# Reading the interface of a methyltransferase minibinder

An aspartate stands out on a loop of the target, with two arginines and an isoleucine of the starting binder gathered around it. The target is methylated-DNA--[protein]-cysteine S-methyltransferase from Erysipelothrix, and the binder is an 80-residue minibinder that meets it with two helices. All structures and binding effects described here are computed predictions, and none is an experimental measurement.

Target sequence: MKYTEFKHGDLILYLVKDGDALCYLGNDIDEMHTMFPNALVSSDAFQIECEQLTEYFDGKRKAFTLDLQPKGTAFQESVWNILNSIPFGTAVTYSDVAEKLGDKKKVRAVASAIGKNPIMIITPCHRVLGKDGKLHGFRGGLAMKSTLLNHESITH

Starting binder: QRRRRRRRRLRRARERLARRRRRIQAQIFRAFLAALSIAEARGAGRGGVLRILREFKERMADLEVQFNNRLRRARRRQAQ

A model of the two together, with the target as the first chain:
Amino acid sequence: MKYTEFKHGDLILYLVKDGDALCYLGNDIDEMHTMFPNALVSSDAFQIECEQLTEYFDGKRKAFTLDLQPKGTAFQESVWNILNSIPFGTAVTYSDVAEKLGDKKKVRAVASAIGKNPIMIITPCHRVLGKDGKLHGFRGGLAMKSTLLNHESITH
Amino acid sequence: QRRRRRRRRLRRARERLARRRRRIQAQIFRAFLAALSIAEARGAGRGGVLRILREFKERMADLEVQFNNRLRRARRRQAQ
């Protein structure tokens, strides 16, 4: 496994690859090292990922074209796949995601899976809001969620 | 012998890049189908559907550019 640090202005992110596929993006170095204790630094392995992230934050890219292999349960991965369909500048509710899975009753389980999204930003869990428009949770912290929503001009 | 090793390295690099392309194509297709399903459930008009199709086409084109650029770089490395 390989990891790198990505910087854009004051923002610092950490990326992890297993082979050729991205499996983690987060803003907490201790979390990254706990989850991937054997990952070795290699900035050269992340050229395309870092290029697309730079383009995203510069307002030049609205969708990512990257090889993703998040690791989770079948339920978690089905939730994350739905998140990948939410367009830039669009928000949905937790109930919308549960309904797309075919079971409106699983809103709490969906919220838990969204909160465990290992690849923030690229799998756009920040685009899921409560019905009241409130920021209910985000693995990177609510300040980061608000920053991403403002970047995408999503009213919250 | 040197040419055979170089051709084998290039073939392996091309195969790795092709596997990556297939995985990303599958991801783009899944996202596209899910986006259409959500748009239908929300009663999106023709403009909403066309935007989803445009994004799908743009992501597929971006992937082809990525694949071709990486293959070109792999060919240059093996020729040196």

Each trial mutates the working design, meaning the best binder so far, and is compared with it. Target residues are always labelled as such; all others belong to the binder.

## Along the target's aspartate loop

Q: Trial 1 makes I24V, G48A, V49F and R59Q. I24 rests against target L66 and D67, while R59 touches target A63 and hydrogen-bonds to the backbone of target F64. G48 and V49 have no lasting target contact. What is the predicted effect?

A: It is strongly positive, and all four mutations enter the working design. V24 and Q59 keep the old contacts, while A48 and F49 remain off the interface. Elsewhere, A31 reaches target N84, A35 target S85, and E55 target P87. The helices may sit more snugly, but no single mutation can take the credit.

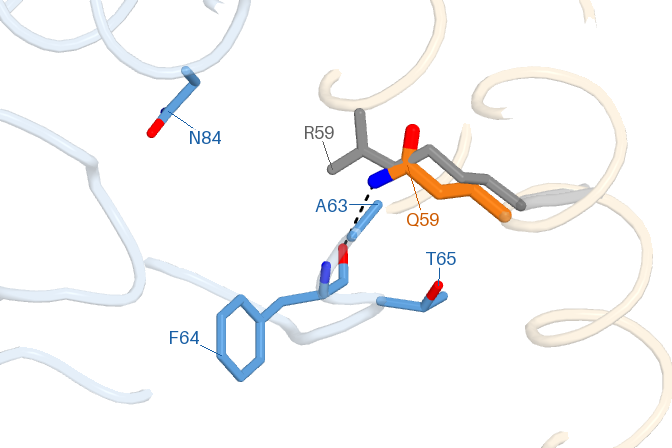
R59Q near target A63, F64 and T65, with the old side chain gray, the new one orange and target residues blue. Only one of the repeated predictions is pictured each time, with dashes for its possible hydrogen bonds; the description keeps to bonds found in a majority of the models.

Q: Trial 2 combines V24A, Q27F, S37Y and R42M. V24 touches target L66 and D67, and Q27 hydrogen-bonds to the backbone of target L66 and L68. S37 meets target K100, while R42 bonds to the backbone of target A91 and forms a salt bridge with target D96. How does the variant fare?

A: It is predicted to bind far worse and cannot be placed reliably on the target. Losing the polar groups of Q27 and R42 is one plausible cause.

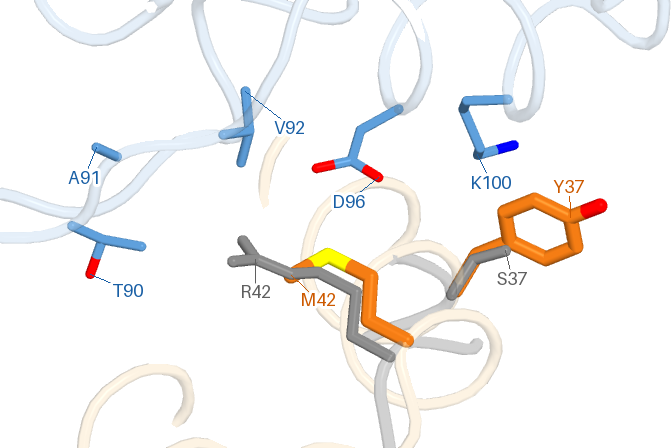
R42M and S37Y, overlaid near target A91, V92, D96 and K100.

Q: Trial 3 makes only R20S, shortening an arginine that lies against target D67. What follows?

A: The mutation is predicted to be harmful. S20 hydrogen-bonds to target D67 and a few contacts appear elsewhere, but those gained in trial 1 with target N84, S85 and P87 disappear. In this setting, a local bond may come at the cost of the fit farther along.

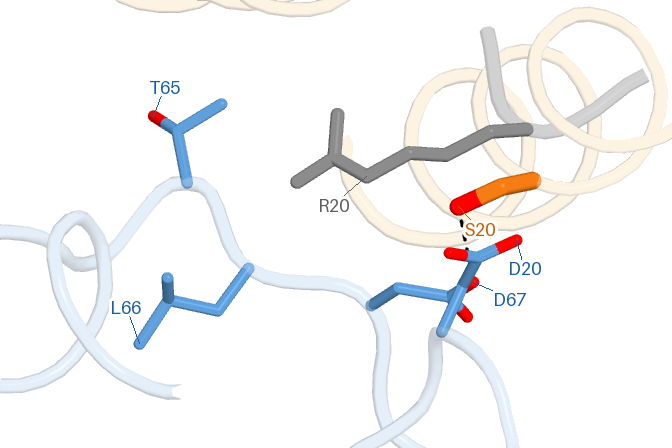
R20S beside target D20, T65, L66 and D67.

Q: Trial 4 brings V24L, A31G, A35S and D62E. V24 meets target L66 and D67, A31 touches target N84, and both alanines touch target S85. D62 pairs with target R61 and hydrogen-bonds to target T65. Better or worse?

A: Predicted binding is much worse, with no dependable bound arrangement. Glycine may loosen the first helix, or leucine may crowd the loop, but these effects cannot be separated.

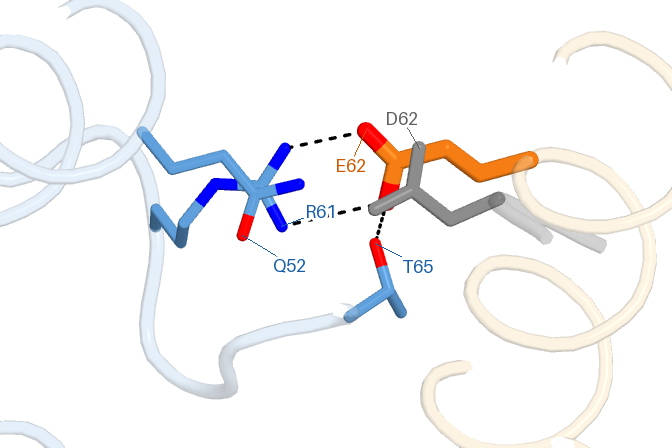
D62E with target Q52, R61 and T65.

Q: Trial 5 makes V24W, Q27F, R42E and R70H. V24 and Q27 line target residues L66 to L68, R42 bonds to target A91 and D96, and R70 touches target I48 near the like charge of target K17. What happens?

A: The predicted effect is strongly negative, and the binder's position becomes uncertain. Two aromatic rings may be too bulky for the loop, and glutamate at position 42 could repel target D96.

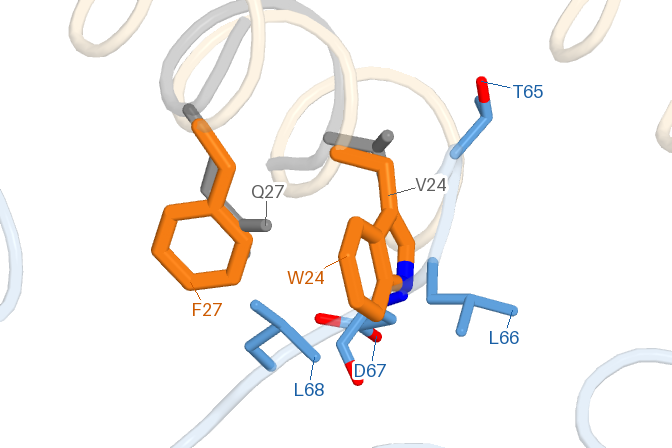
V24W and Q27F, overlaid near target T65, L66, D67 and L68.

## Around target S85 and K100

Q: Trial 6 introduces A35T, I38L, E55M and R70F. The old side chains touch target S85, K100, P87 and I48, respectively. How does this more hydrophobic set perform?

A: It is predicted to be very harmful, and no convincing complex emerges. Branched threonine might fit poorly where alanine sits close to the target, though there are no contacts to confirm this.

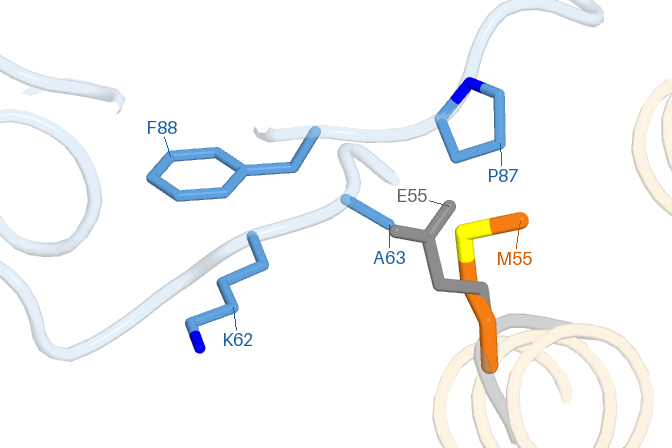
E55M near target K62, A63, P87 and F88.

Q: Trial 7 makes A34L alone. The alanine only grazes target S85 and K100. What does a larger side chain do here?

A: The variant is predicted to bind better, so A34L joins the working design. L34 nestles against target N81, I82 and K100, while R30 gains a hydrogen bond to target N81 and S37 one to target K100. Leucine probably fills space that alanine leaves empty, outweighing losses that include the bond from Q27 to target L66.

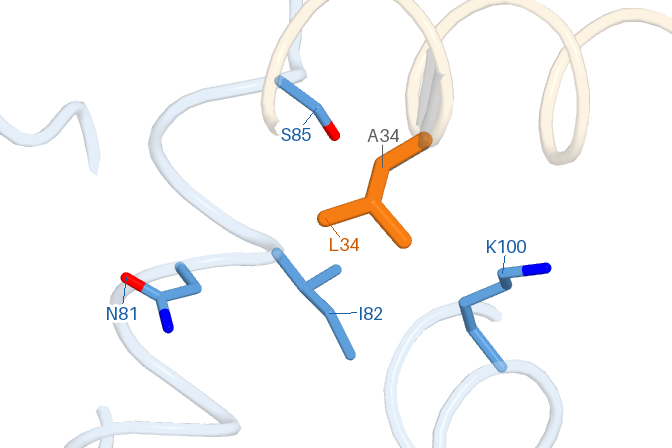
A34L among target N81, I82, S85 and K100.

Q: Trial 8 combines Q27L, R30I, A35N and I38F. Q27 hydrogen-bonds to the backbone of target L68 and R30 to target N81, while A35 touches target S85 and I38 target K100. What is predicted?

A: Much worse binding is predicted, without a trustworthy placement. Leucine and isoleucine side chains cannot replace those hydrogen bonds, and the added bulk at positions 35 and 38 may compound the loss.

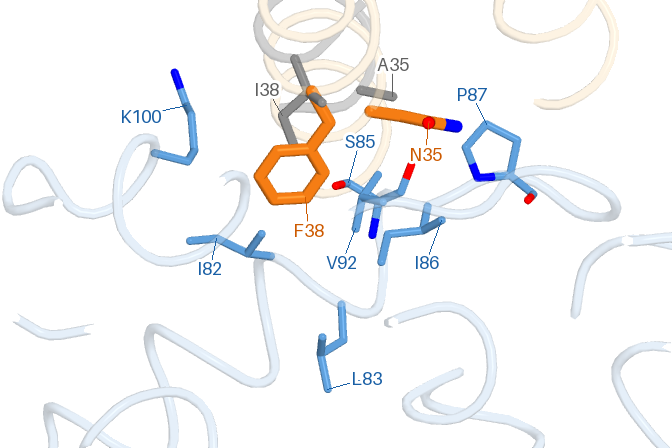
I38F and A35N, overlaid near target I82, S85, V92 and K100.

Q: Trial 9 makes Q27F, L34Q, R51Y and Q59L. Q27 and Q59 bond to the target backbone at L68 and F64, L34 lies against target N81, I82 and K100, and R51 brushes target T90. Which way does it go?

A: The set is predicted to be very harmful, leaving the binding geometry unresolved. It removes two backbone-bonding amides and makes a hydrophobic contact polar, any of which could contribute.

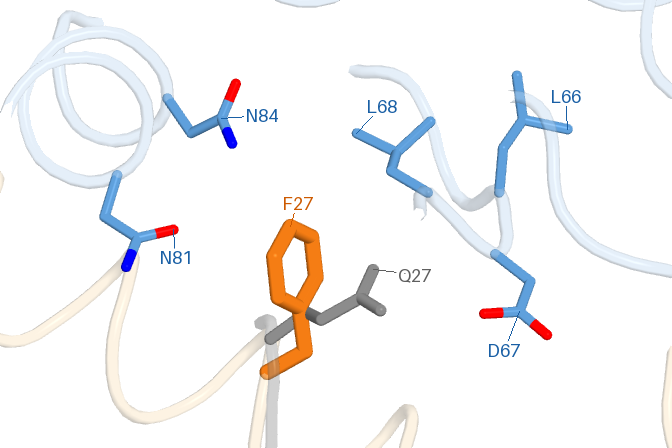
Q27F, overlaid near target L66, D67, L68, N81 and N84.

Q: Trial 10 brings R23K, L34F, R42F and E55D. R23 forms a salt bridge with target D67, and R42 with target D96. L34 meets target N81, I82 and K100, while E55 touches target P87 and bonds to the backbone of target F88. What results?

A: A large negative effect is predicted, and no reliable complex forms in the model. Phenylalanine may overfill the space that suits L34, while the shorter K23 and D55 may miss their partners.

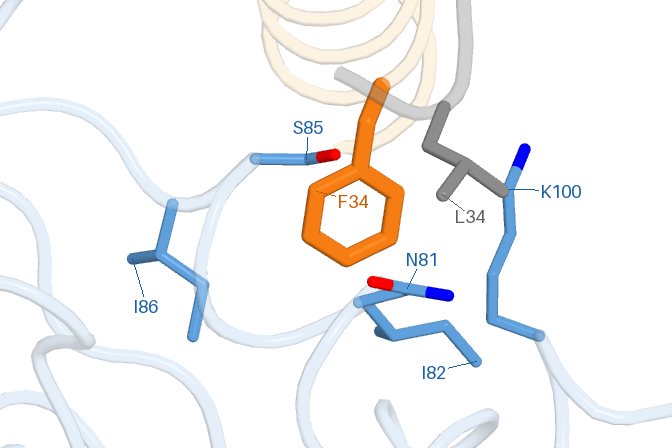
L34F among target N81, I82, S85, I86 and K100.

## The second helix and target T65

Q: Trial 11 isolates D62E. The aspartate forms a salt bridge with target R61 and a hydrogen bond with target T65. Does an extra methylene matter?

A: The mutation is predicted to be harmless, with binding about the same, and the working design keeps D62. E62 makes the same contacts, suggesting that either acid can reach. This also points toward the other mutations as the trouble in trial 4.

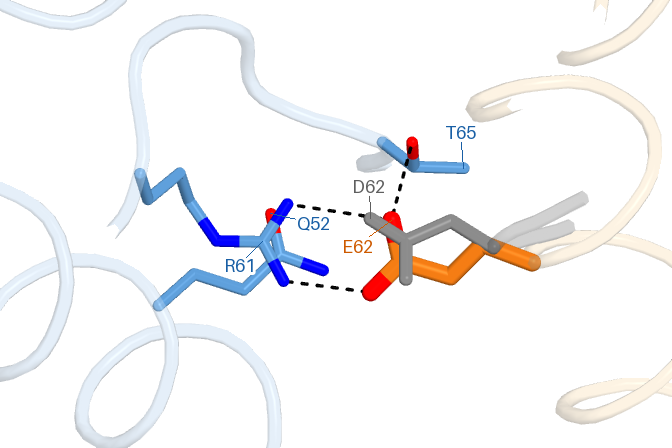
D62E beside target Q52, R61 and T65.

Q: Trial 12 makes Q66N. The glutamine touches target I48 and hydrogen-bonds to the backbone of target T65. What does removing a methylene do?

A: The variant is predicted to bind worse. N66 still touches target I48 but loses the backbone bond, probably because its amide falls short. Farther away, R42 loses its salt bridge with target D96, and R20 gains contact with target D20 while nearing the like charge of target K17.

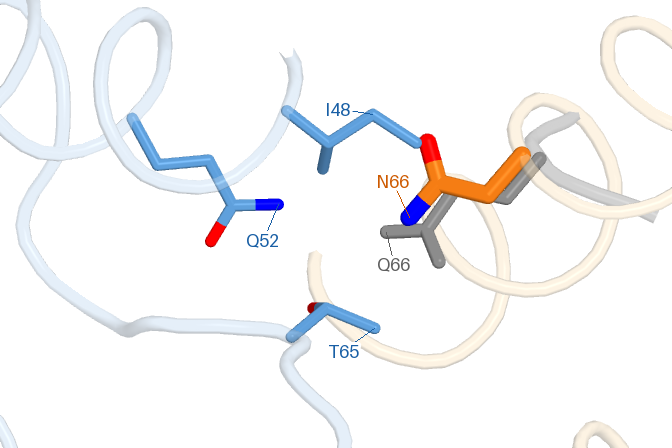
Q66N with target I48, Q52 and T65.

Q: Trial 13 combines R42L, D62E, R77K and Q78Y. R42 engages target A91, V92 and D96, and D62 engages target R61 and T65. R77 and Q78 have no regular target partner. How does it compare?

A: The predicted effect is about neutral, and the working design stays unchanged. L42 only skims target V92 and D96, E62 preserves the acid's contacts, and Q27 regains its bond to target L66. The bonds of R42 therefore seem dispensable here, unless the other changes compensate.

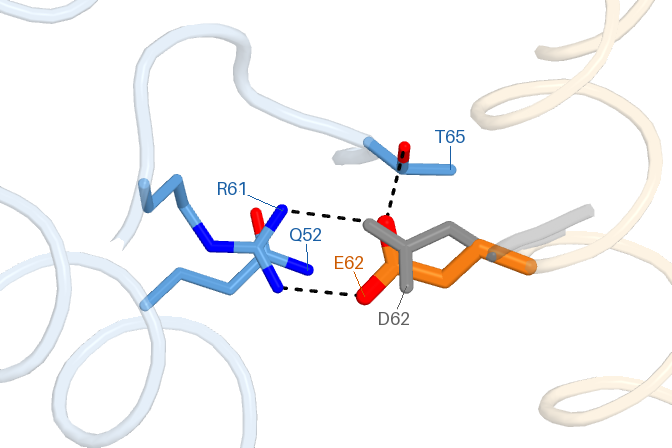
D62E facing target Q52, R61 and T65.

Q: Trial 14 makes L63F alone, replacing a leucine that rests on target T65. What is the effect of the ring?

A: It is predicted to be very harmful, and the binder no longer has a well-defined position. This time one mutation is responsible. The rigid ring probably lacks room against the loop or between the binder's helices.

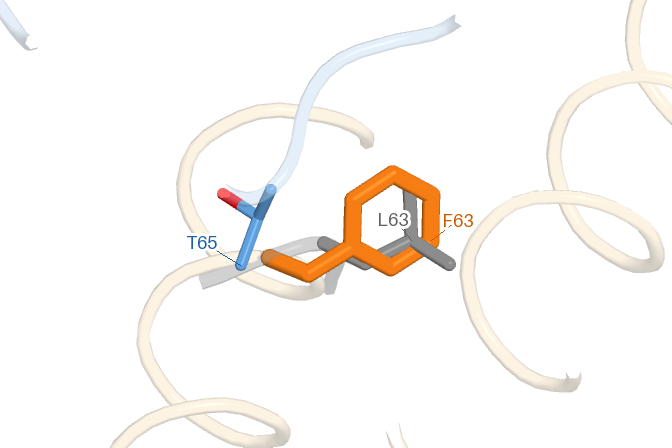
L63F beside target T65.

## Across both helices

Q: Trial 15 introduces A31S, E55N, Q59F and L63V. A31 touches target S85, E55 target P87 and F88, Q59 target A63 and F64, and L63 target T65. How does this set fare?

A: It is predicted to bind far worse, with no credible docking. Phenylalanine cannot make the hydrogen bond from position 59 to the target backbone, which is one possible cause among several.

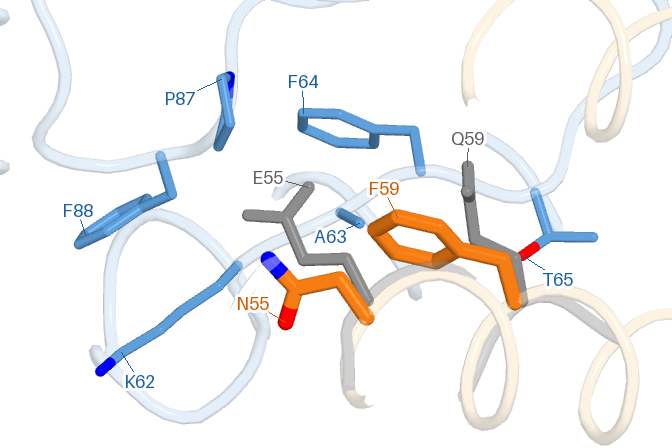
Q59F and E55N, overlaid near target A63, F64, P87 and F88.

Q: Trial 16 makes V24T, R30E, E55R and D62N. V24 touches target L66 and D67, R30 bonds to target N81, E55 meets target P87 and F88, and D62 bonds to target R61 and T65. What follows?

A: The predicted effect is strongly negative, and the binder sits differently. E30 meets target L11 and N27, R55 lightly brushes target S146, T147 and N150, and T24 and N62 lack stable partners. Reversing two charges and removing another may spoil the match to the original site.

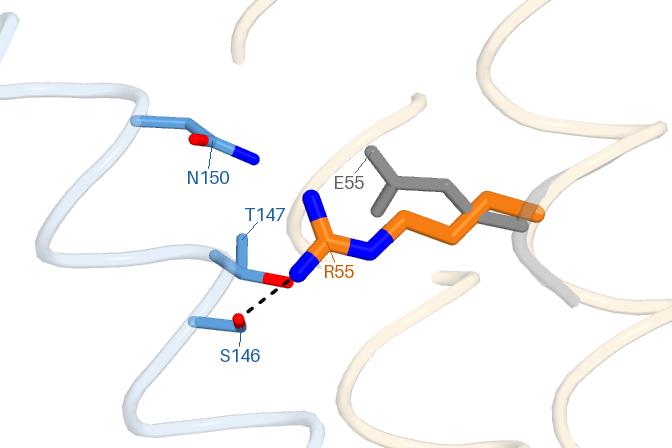
E55R, overlaid near target S146, T147 and N150.

Q: Trial 17 combines R20S, E55T, D62E and L63N. R20 lies against target D67, E55 meets target P87 and F88, D62 bonds to target R61 and T65, and L63 touches target T65. What is predicted?

A: The set is predicted to be helpful and enters the working design. S20 hydrogen-bonds to target D67 and E62 retains both partners, while T55 only grazes target A63 and N63 target T65. R16 gains a salt bridge with target D20, and Q66 a hydrogen bond with target Q52. These polar links may outweigh the reduced packing, though no mutation is isolated. R20S alone is predicted to be harmful in trial 3, so either its effect depends on context or its companions offset it.

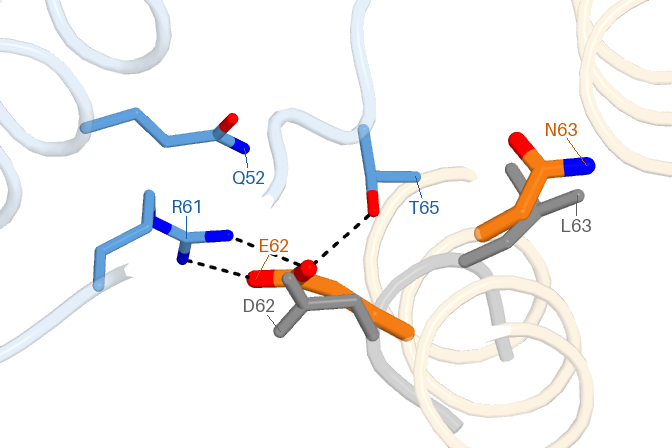
D62E and L63N near target Q52, R61 and T65.

## The whole interface

The best design overall comes from trial 17 and is predicted to bind far better than the start, with a confidently modelled interface. It carries R20S, I24V, A34L, G48A, V49F, E55T, R59Q, D62E and L63N.

Final binder: QRRRRRRRRLRRARERLARSRRRVQAQIFRAFLLALSIAEARGAGRGAFLRILRTFKEQMAENEVQFNNRLRRARRRQAQ

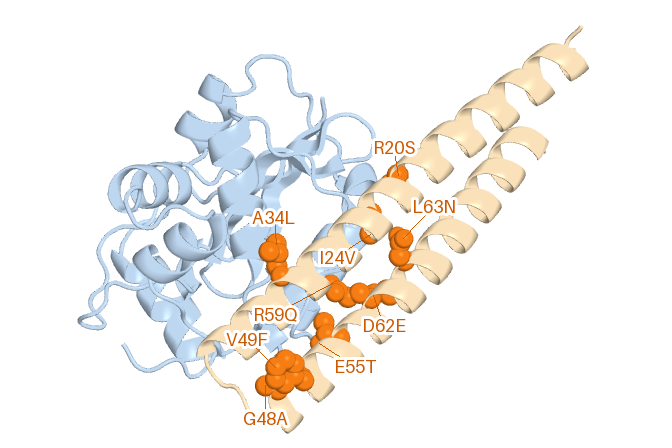
The final complex, with the target pale blue, the binder pale orange and side chains that differ from the start shown as orange spheres.

Along the target's aspartate loop, the predictions favor polar side chains with enough reach. Q27, Q59 and Q66 bond to the target backbone at L68, F64 and T65, and the case for glutamine is clearest at position 66. Either acid at position 62 suits target R61, while R16 and R70 pair with target D20, and R23 with target D67.

Against the target's helices, the predictions favor leucine at position 34, the one mutation predicted to help on its own. Around it, A31 and A35 lie close to target S85, R30 bonds to target N81, and S37 and I38 meet target K100. Positions 42 and 55 appear able to give up their bonds in some combinations.

The predictions argue most directly against phenylalanine at position 63 and a shortened amide at position 66. More tentatively, because these mutations come only in groups, they disfavor hydrophobic replacements for Q27 or Q59, extra bulk at positions 24 and 35, and charge reversals across the binding face.